Student: An arginine lies on one of the target's strands, beside a loop rich in hydrophobic residues. The target is a DUF2147 domain-containing protein from Candidatus Paracaedibacteraceae, and the binder is a three-helix miniprotein.

Target: MKTFFSMILMTGAVFAFNPEGYWFTANNDAKVHITKRGDALFGTIVDLKEKCRDGKPKVDMETNQPTIGLEIVKNFKPDGENRWAEGTVRDPKEGKTYSGTIEMPNDNQLHLRGFVGIELFGRTSEWHRATKDAKIPGSESDTTCSK

Starting binder: SNMTAEEIKELIETLEAQKEIAIDHRDNNDDGALAQVFGPPKGDPYSRFVRENADLIIRILEIKIEILKEELKKVQ

Computed backbone of the complex, before any changes:
């Protein structure tokens, strides 16, 4: 009689969701492209729902840099399964930068928490995956700001 | 070690921002601090904890801020 015993493989656990790609922010105000540099996450605004203010392209309130092209997600380091921490997130409307954490409950949702000091004092934003070519719902197709 | 006036001011600003966030969670203020960037308060565990313990958290922050304001007077 042939004895058969199973070997438990260590490779079959949980697969990490991929944070890279394109994301619509919680209120569909922006589209963000997240990429990795090494293991750290970085994200750049690639489009805005409302591209202009007072007939001019929107800029960061503090630095006057164009909001489109601004890297608002910086240096989020791996911190367990589907979680990144020790990063920063900038709000160009306020011109302020917050401490941040990222968590992915599934491949199509990204939860970005911004906070002051410790995570207790903050808010979580729910971002939804978008395709590269998807337009922000309700956005203008014309990028000319002159009136 | 003694804090400089600038270090004390920065810490006060941090604690004031934390207090504002706690008040917004207590009052369910959808237009408060961080709400424009991150949306209204959610039912997440952090927001629930702050809301359920808001009076104590806010009082602790107020006491810390008052102590630091008195310390700032001494070093200016």
């Amino acid at each position: 009689m042939k004895t058969f015993f199973s070997m438990i493989l260590m490779t079959g656990a949980v697969f990490a969701f991929n944070p890279e790609g394109y994301w619509f922010t919680a209120n569909n105000d922006a589209k963000v492209h997240i990429t990795k540099r090494g293991d750290a996450l970085f994200g750049t605004i690639v489009d805005l729902k409302e591209k202009c203010r007072d007939g001019k392209p929107k800029v960061d309130m503090e630095t006057n840099q164009p909001t489109i092209g601004l890297e608002i997600v910086k240096n989020f380091k791996p911190d367990g399964e589907n979680r990144w921490a020790e990063g920063t997130v900038r709000d160009p409307k306020e011109g302020k930068t917050y401490s941040g954490t990222i968590e992915m409950p599934n491949d199509n949702q990204l939860h970005l928490r911004g906070f002051v000091g410790i995570e207790l004092f903050g808010r979580t934003s729910e971002w939804h995956r978008a395709t590269k070519d998807a337009k922000i719902p309700g956005s203008e197709s014309d990028t000319t700001c002159s009136k | 070690s003694n804090m400089t006036a600038e270090e004390i001011k920065e810490l006060i600003e941090t604690l004031e921002a934390q207090k504002e966030i706690a008040i917004d969670h207590r009052d369910n203020n959808d237009d408060g601090a961080l709400a424009q960037v991150f949306g209204p308060p959610k039912g997440d565990p952090y927001s629930r904890f702050v809301r359920e313990n808001a009076d104590l958290i806010i009082r602790i922050l107020e006491i810390k801020i008052e102590i630091l304001k008195e310390e700032l007077k001494k070093v200016q």

Tutor: That arginine is Arg123. Residues numbered above 76 are the target's, and lower ones are the binder's unless specified. All the structures and binding outcomes here come from computation, not measurement.

Student: The starting binder is our first working design. Val37 rests on Asp91, and Phe38 against Val89, Leu112, Gly114, Arg123 and Ser125. What does V37R+F38L do to binding?

Tutor: Predicted binding is reduced. Neither new residue keeps a steady contact, and the binder shifts. Leucine may be too small to replace the ring, though Arg37 could share the blame.

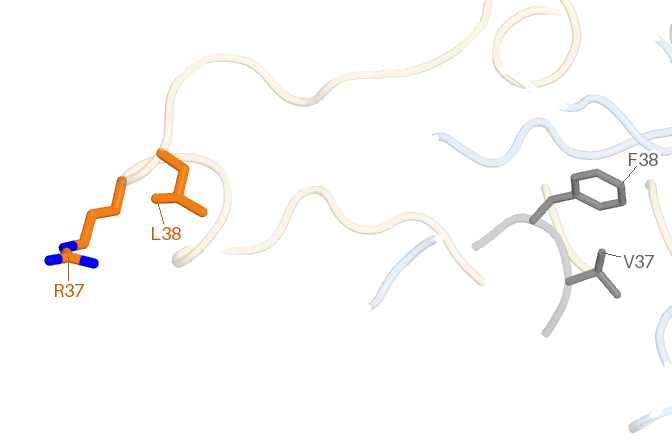
V37R+F38L with the old binder overlaid; in close-ups, old side chains are gray, new ones orange and any target residues blue. Here and below, any dashes link polar atoms that lie close in one sampled model; the text counts only contacts that most of the models share.

Student: His25 hydrogen-bonds to the Gly122 backbone. If built, would H25Y+F38T beat the working design?

Tutor: Probably not; it is predicted to fall far short. Tyr25 keeps that bond, but Thr38 makes no lasting contact, which points to the missing ring.

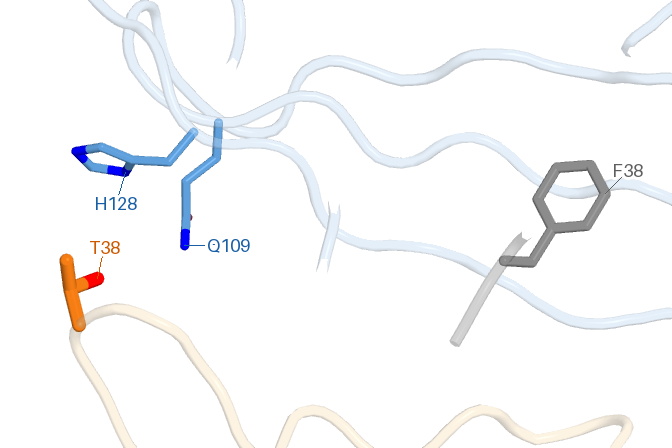
F38T with the old binder overlaid, near Gln109 and His128.

Student: Thr14 grazes Val116, and Leu34 lies against Tyr98, Gly122 and Arg123. Does T14I+L34F outperform the working design?

Tutor: No, they perform alike in the model. Ile14 stays peripheral, while Phe34 keeps leucine's partners and adds a backbone hydrogen bond to Asp91. The extra bulk seems merely tolerated.

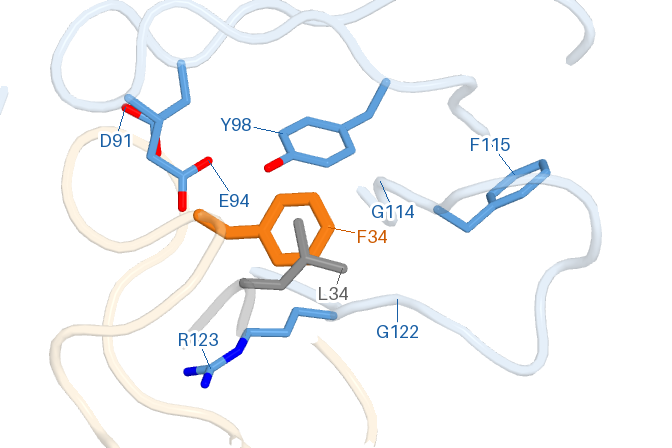
L34F among Asp91, Tyr98, Gly122 and Arg123.

Student: Ile21 covers Val116 and Phe121, and Val50 touches Leu120. How does I21T+V50I affect binding?

Tutor: Predicted binding drops sharply, and no reliable bound arrangement emerges. Polar threonine may cover the hydrophobic loop poorly, or isoleucine may crowd it.

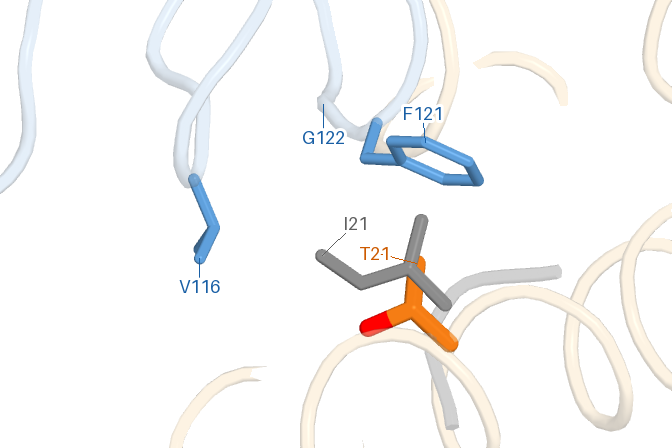
I21T laid onto the earlier pose, beside Val116, Phe121 and Gly122.

Student: Asp44 forms a salt bridge with Arg113. Would F38W+D44E, which also alters the ring on the strands, come out ahead?

Tutor: Probably not; it is expected to trail badly. Trp38 reaches Val89, Asp91, Tyr98 and Ser125, but Glu44 loses the bridge, and the binder's shift pulls Gln18 off the hydrophobic loop. Either larger side chain might force that move.

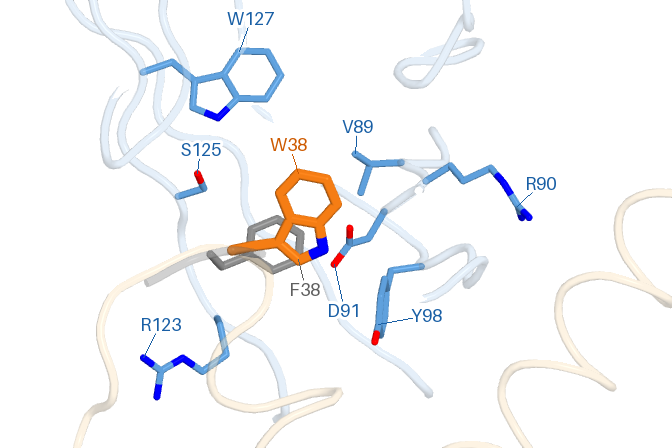
F38W with Val89, Asp91, Tyr98 and Ser125.

Student: Tyr46 lies against Arg113, Glu119 and Leu120, and Val37 against Asp91. Does V37T+Y46R do better?

Tutor: Yes, it outperforms in the prediction and becomes the working design. Arg46 keeps those neighbors and forms a salt bridge with Glu119, perhaps outweighing repulsion from Arg83 and Arg113. The binder shifts, adding hydrogen bonds from Asp44 to Thr124 and Ser47 to Arg113. Thr37 has no steady contact in this pose.

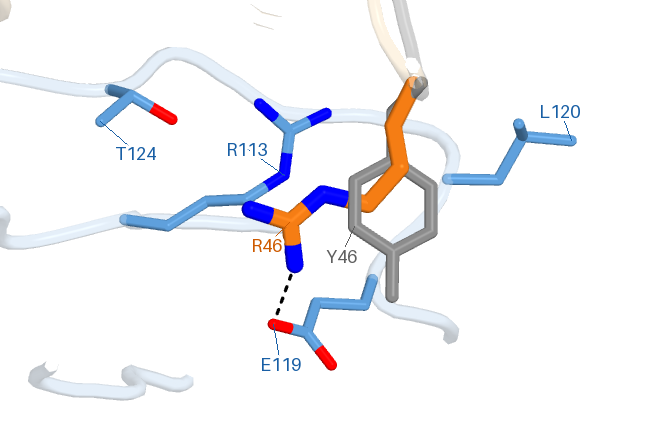
Y46R beside Arg113, Glu119 and Leu120.

Student: Asp24 pairs with Arg123, which Leu34 now only brushes. What follows from D24L+L34K?

Tutor: Predicted binding is essentially unaltered. Leu24 leans on Arg123, and Lys34 skims Lys93 and Glu94 as the pose moves. The salt bridge looks dispensable, though new hydrogen bonds elsewhere may compensate.

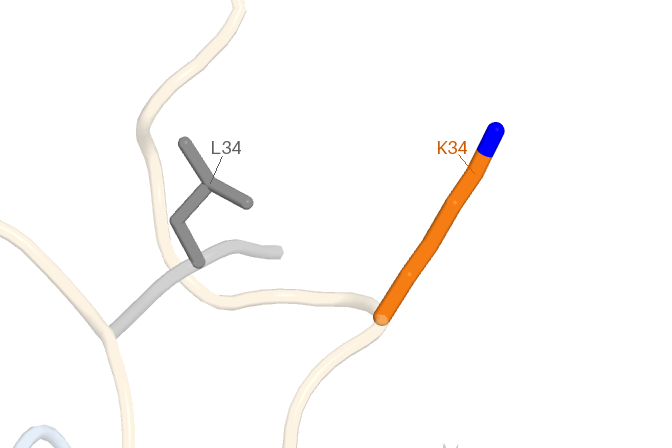
L34K with the old binder overlaid.

Student: Lys42 has no steady partner, while Ser47 hydrogen-bonds to Arg113 and the Gly122 backbone. Would K42T+S47D beat the working design?

Tutor: Most likely, yes, by the prediction, so both are carried forward. Asp47 forms a salt bridge with Arg113, plausibly a better match for that charge, while Thr42 lightly touches Thr124 and Glu126. Backbone hydrogen bonds also appear from Phe38 to Ser125 and Gly39 to Arg123, although Asp24 loses its bridge.

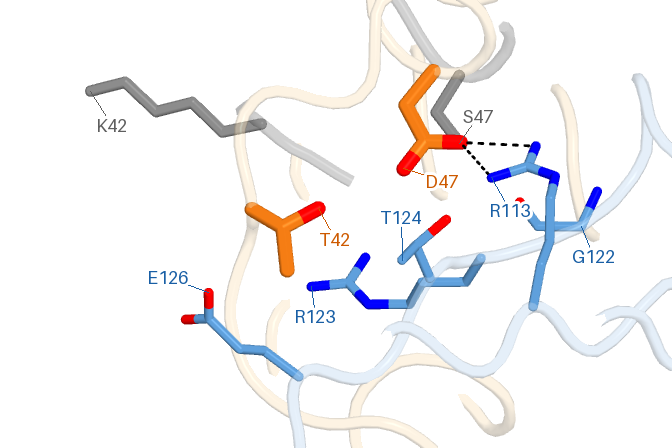
K42T+S47D with Arg113, Thr124 and Glu126.

Student: Arg46 bridges to Glu119, and Ile57 rests on Phe121. Does R46Q+I57K outperform the working design?

Tutor: No, it underperforms heavily in the model, with no trustworthy pose. Removing a salt bridge and putting a charge against Phe121 could each be costly.

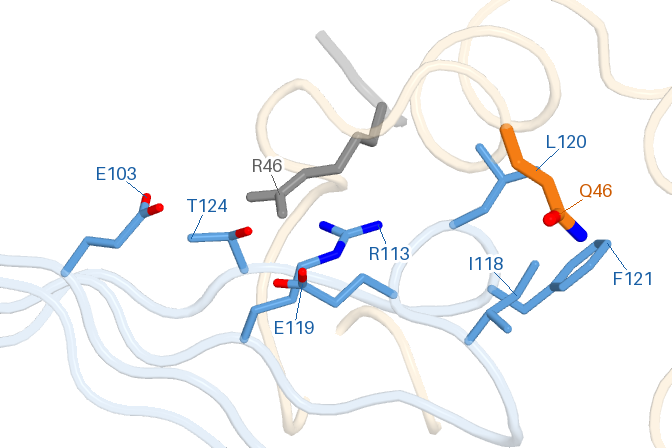
R46Q laid onto the earlier pose, near Arg113, Glu119 and Leu120.

Student: Gly39 bonds to Arg123 through its backbone. What is the effect of G39D+I57F, which again changes Phe121's neighbor?

Tutor: Weaker binding is predicted. Phe57 reaches both Leu120 and Phe121, but Asp39 sits near the target's Asp29, and the backbone bonds at positions 38 and 39 disappear as the binder shifts. Charge repulsion or loss of glycine's flexibility may contribute.

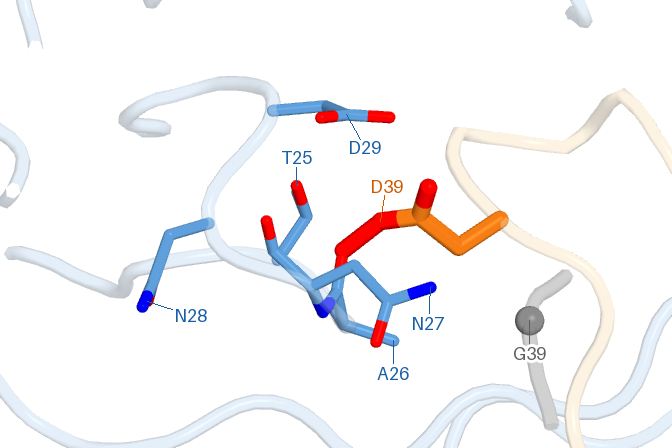
G39D beside the target's Ala26, Asn27 and Asp29.

Student: Phe38 now also touches Tyr98, and Phe49 sits on Leu120. Would F38Y+F49Y come out ahead?

Tutor: Probably not; the model has them even. Tyr49 stays on Leu120. Tyr38 keeps Gly114, Arg123 and Ser125, including the backbone bond, but loses Val89, Tyr98 and Leu112. Rings of similar size apparently suffice.

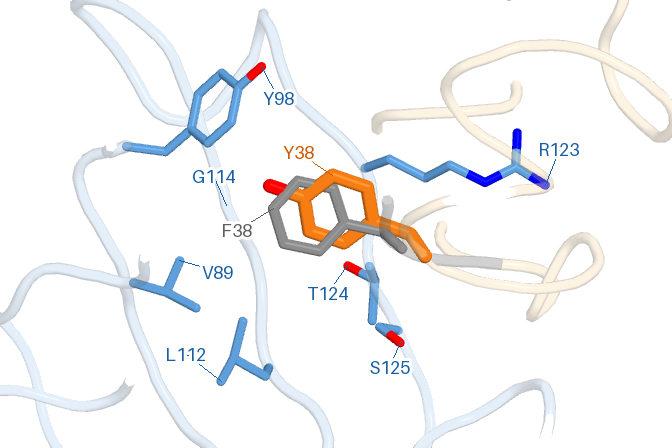
F38Y among Val89, Tyr98, Gly114, Arg123 and Ser125.

Student: Pro40 grazes Arg123, Thr124 and the target's Ala26 and Asn27. Does F38L+P40T, changing it along with the ring, bind better?

Tutor: No, it is predicted to underperform. The binder shifts, leaving Leu38 just brushing the target's Asn27, and Thr40 brushing Glu126 and His128. Again, leucine seems unable to hold the ring's place.

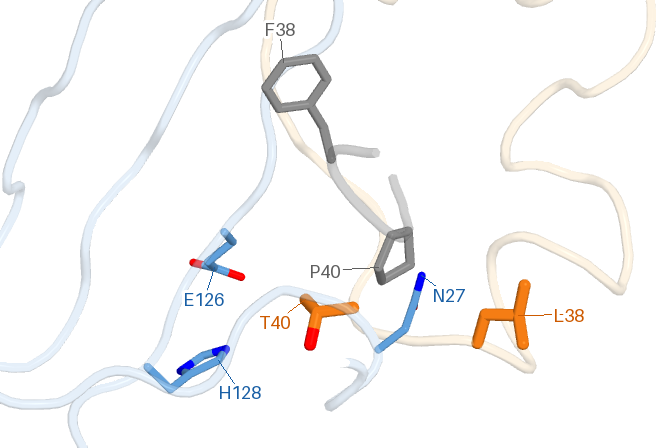
F38L+P40T with the old binder overlaid, near the target's Asn27, Glu126 and His128.

Student: And what does P40G+F49S do, replacing that proline and the ring on Leu120?

Tutor: It reduces predicted binding. Ser49 leaves Leu120, Gly40 makes only glancing contacts, and Gly39 loses its backbone bond. Lost hydrophobic cover and a floppier loop are both plausible causes.

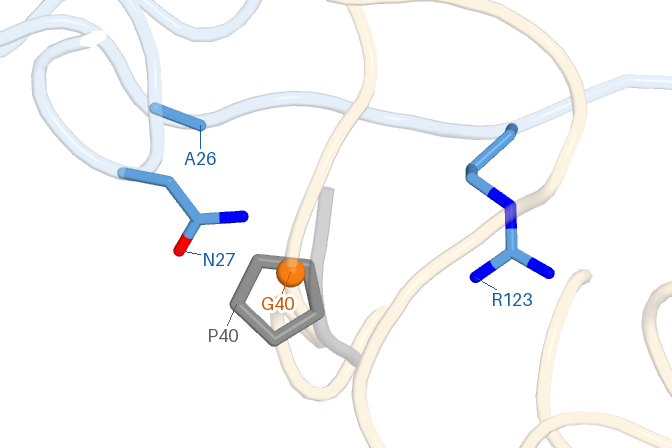
P40G near the target's Ala26, Asn27 and Arg123.

Student: Thr37 now hydrogen-bonds to Asp91, and Ile21 still covers Val116 and Phe121. Would I21S+T37H beat the working design?

Tutor: Probably not; it is expected to fall short. Ser21 hardly reaches Phe121, His37 loses the hydrogen bond, and Phe38 sheds several contacts. Serine may be too small and polar, or histidine too bulky.

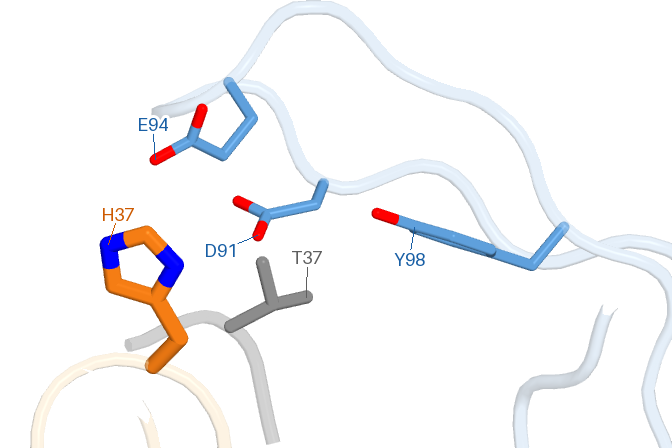
T37H with Asp91, Glu94 and Tyr98.

Student: Gln36 skims Lys93, and Arg59 has no steady target contact. Does Q36R+R59K outperform the working design?

Tutor: Yes, in the prediction, and it becomes the working design. Arg36 forms a salt bridge with Glu94, and Ala35 settles against Arg123. Lys59 still has no partner, so the new charge pair is the likelier cause, though it is not tested alone.

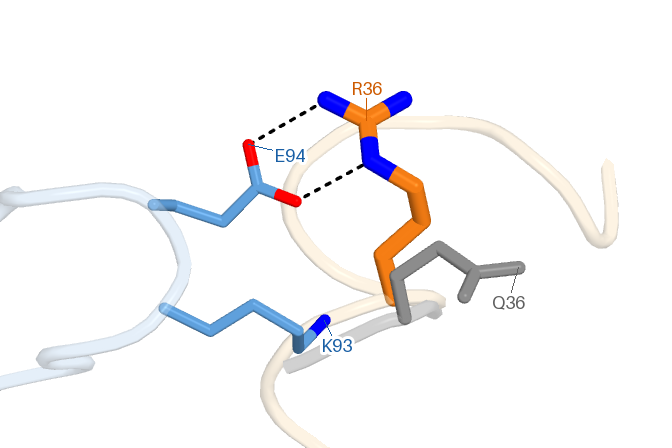
Q36R beside Lys93 and Glu94.

Student: Ala17 touches Val116, and Val50 touches Leu120. What is the consequence of A17V+V50Y?

Tutor: Predicted binding falls steeply. Val17 keeps its contact and Tyr50 reaches Leu120 and Phe121, but Leu34 and Ala35 lose packing. Extra bulk against the loop may displace the second helix.

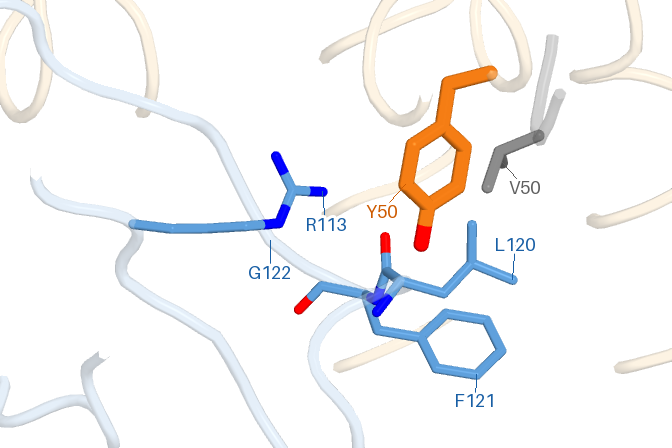
V50Y with Arg113, Leu120 and Phe121.

Student: Ala35 rests on Arg123, and Thr37 bonds to Asp91. Would A35S+T37V do better?

Tutor: Probably not; the model puts it behind. Ser35 hydrogen-bonds to Arg123 and the target's Asn27, but Val37 has no hydroxyl for Asp91, and Arg36 loses its salt bridge. Those losses may outweigh the gains.

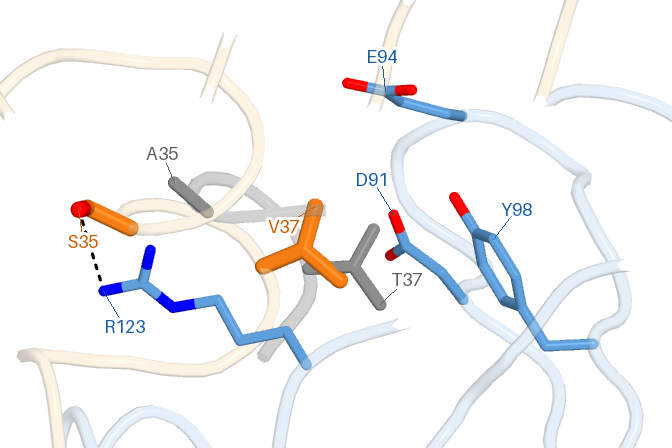
A35S+T37V with Asp91, Glu94 and Arg123.

Student: Pro40 lightly touches the target, and Phe49 covers Leu120. Does P40Y+F49P outperform the working design?

Tutor: No, it underperforms by a wide predicted margin. Tyr40 lies on Thr124 and Ser125, but Pro49 leaves Leu120, the pose shifts, and Gly39 loses its backbone bond. Proline may also distort the third helix.

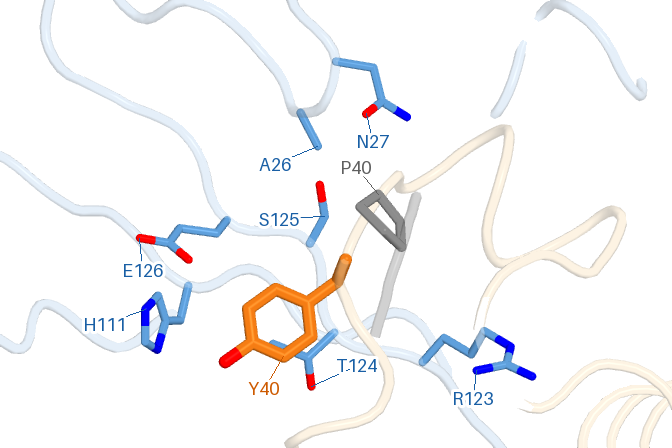
P40Y beside Arg123, Thr124 and Ser125.

Student: Which design is best overall?

Tutor: The one carrying Q36R+V37T+K42T+Y46R+S47D+R59K. It has a confidently modelled interface and is predicted to bind far better than the start.

Final binder: SNMTAEEIKELIETLEAQKEIAIDHRDNNDDGALARTFGPPTGDPRDRFVRENADLIIKILEIKIEILKEELKKVQ

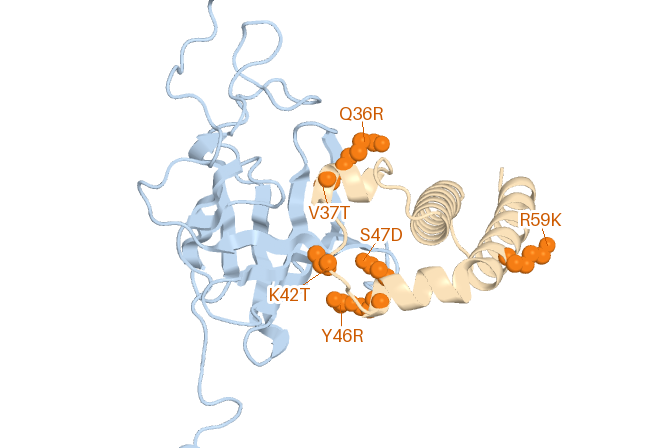
The final complex, with the target pale blue, the binder pale orange and side chains that differ from the start as orange spheres.

Student: So what does this target want from a binder?

Tutor: The predictions favor two hydrophobic anchors. One is phenylalanine or tyrosine at position 38, lying on the strands by Gly114, Arg123 and Ser125, with backbone hydrogen bonds from it and Gly39. The other covers Val116, Leu120 and Phe121 with Ala17, Ile21, Val50, Ile57, Leu61 and a ring at position 49, while Gln18 bonds to the Val116 backbone.

Around these, they favor matched polar partners: Asp44 and Asp47 for Arg113, Arg46 for Glu119, Arg36 for Glu94, and Thr37 for Asp91. Positions 14, 24 and 34 look more forgiving.

They disfavor leucine, threonine or tryptophan at 38, small polar residues at 21, extra bulk at 50, lysine at 57, loss of the ring at 49, and replacing Gly39 or Pro40. Since replacements come in pairs, each individual preference remains an inference.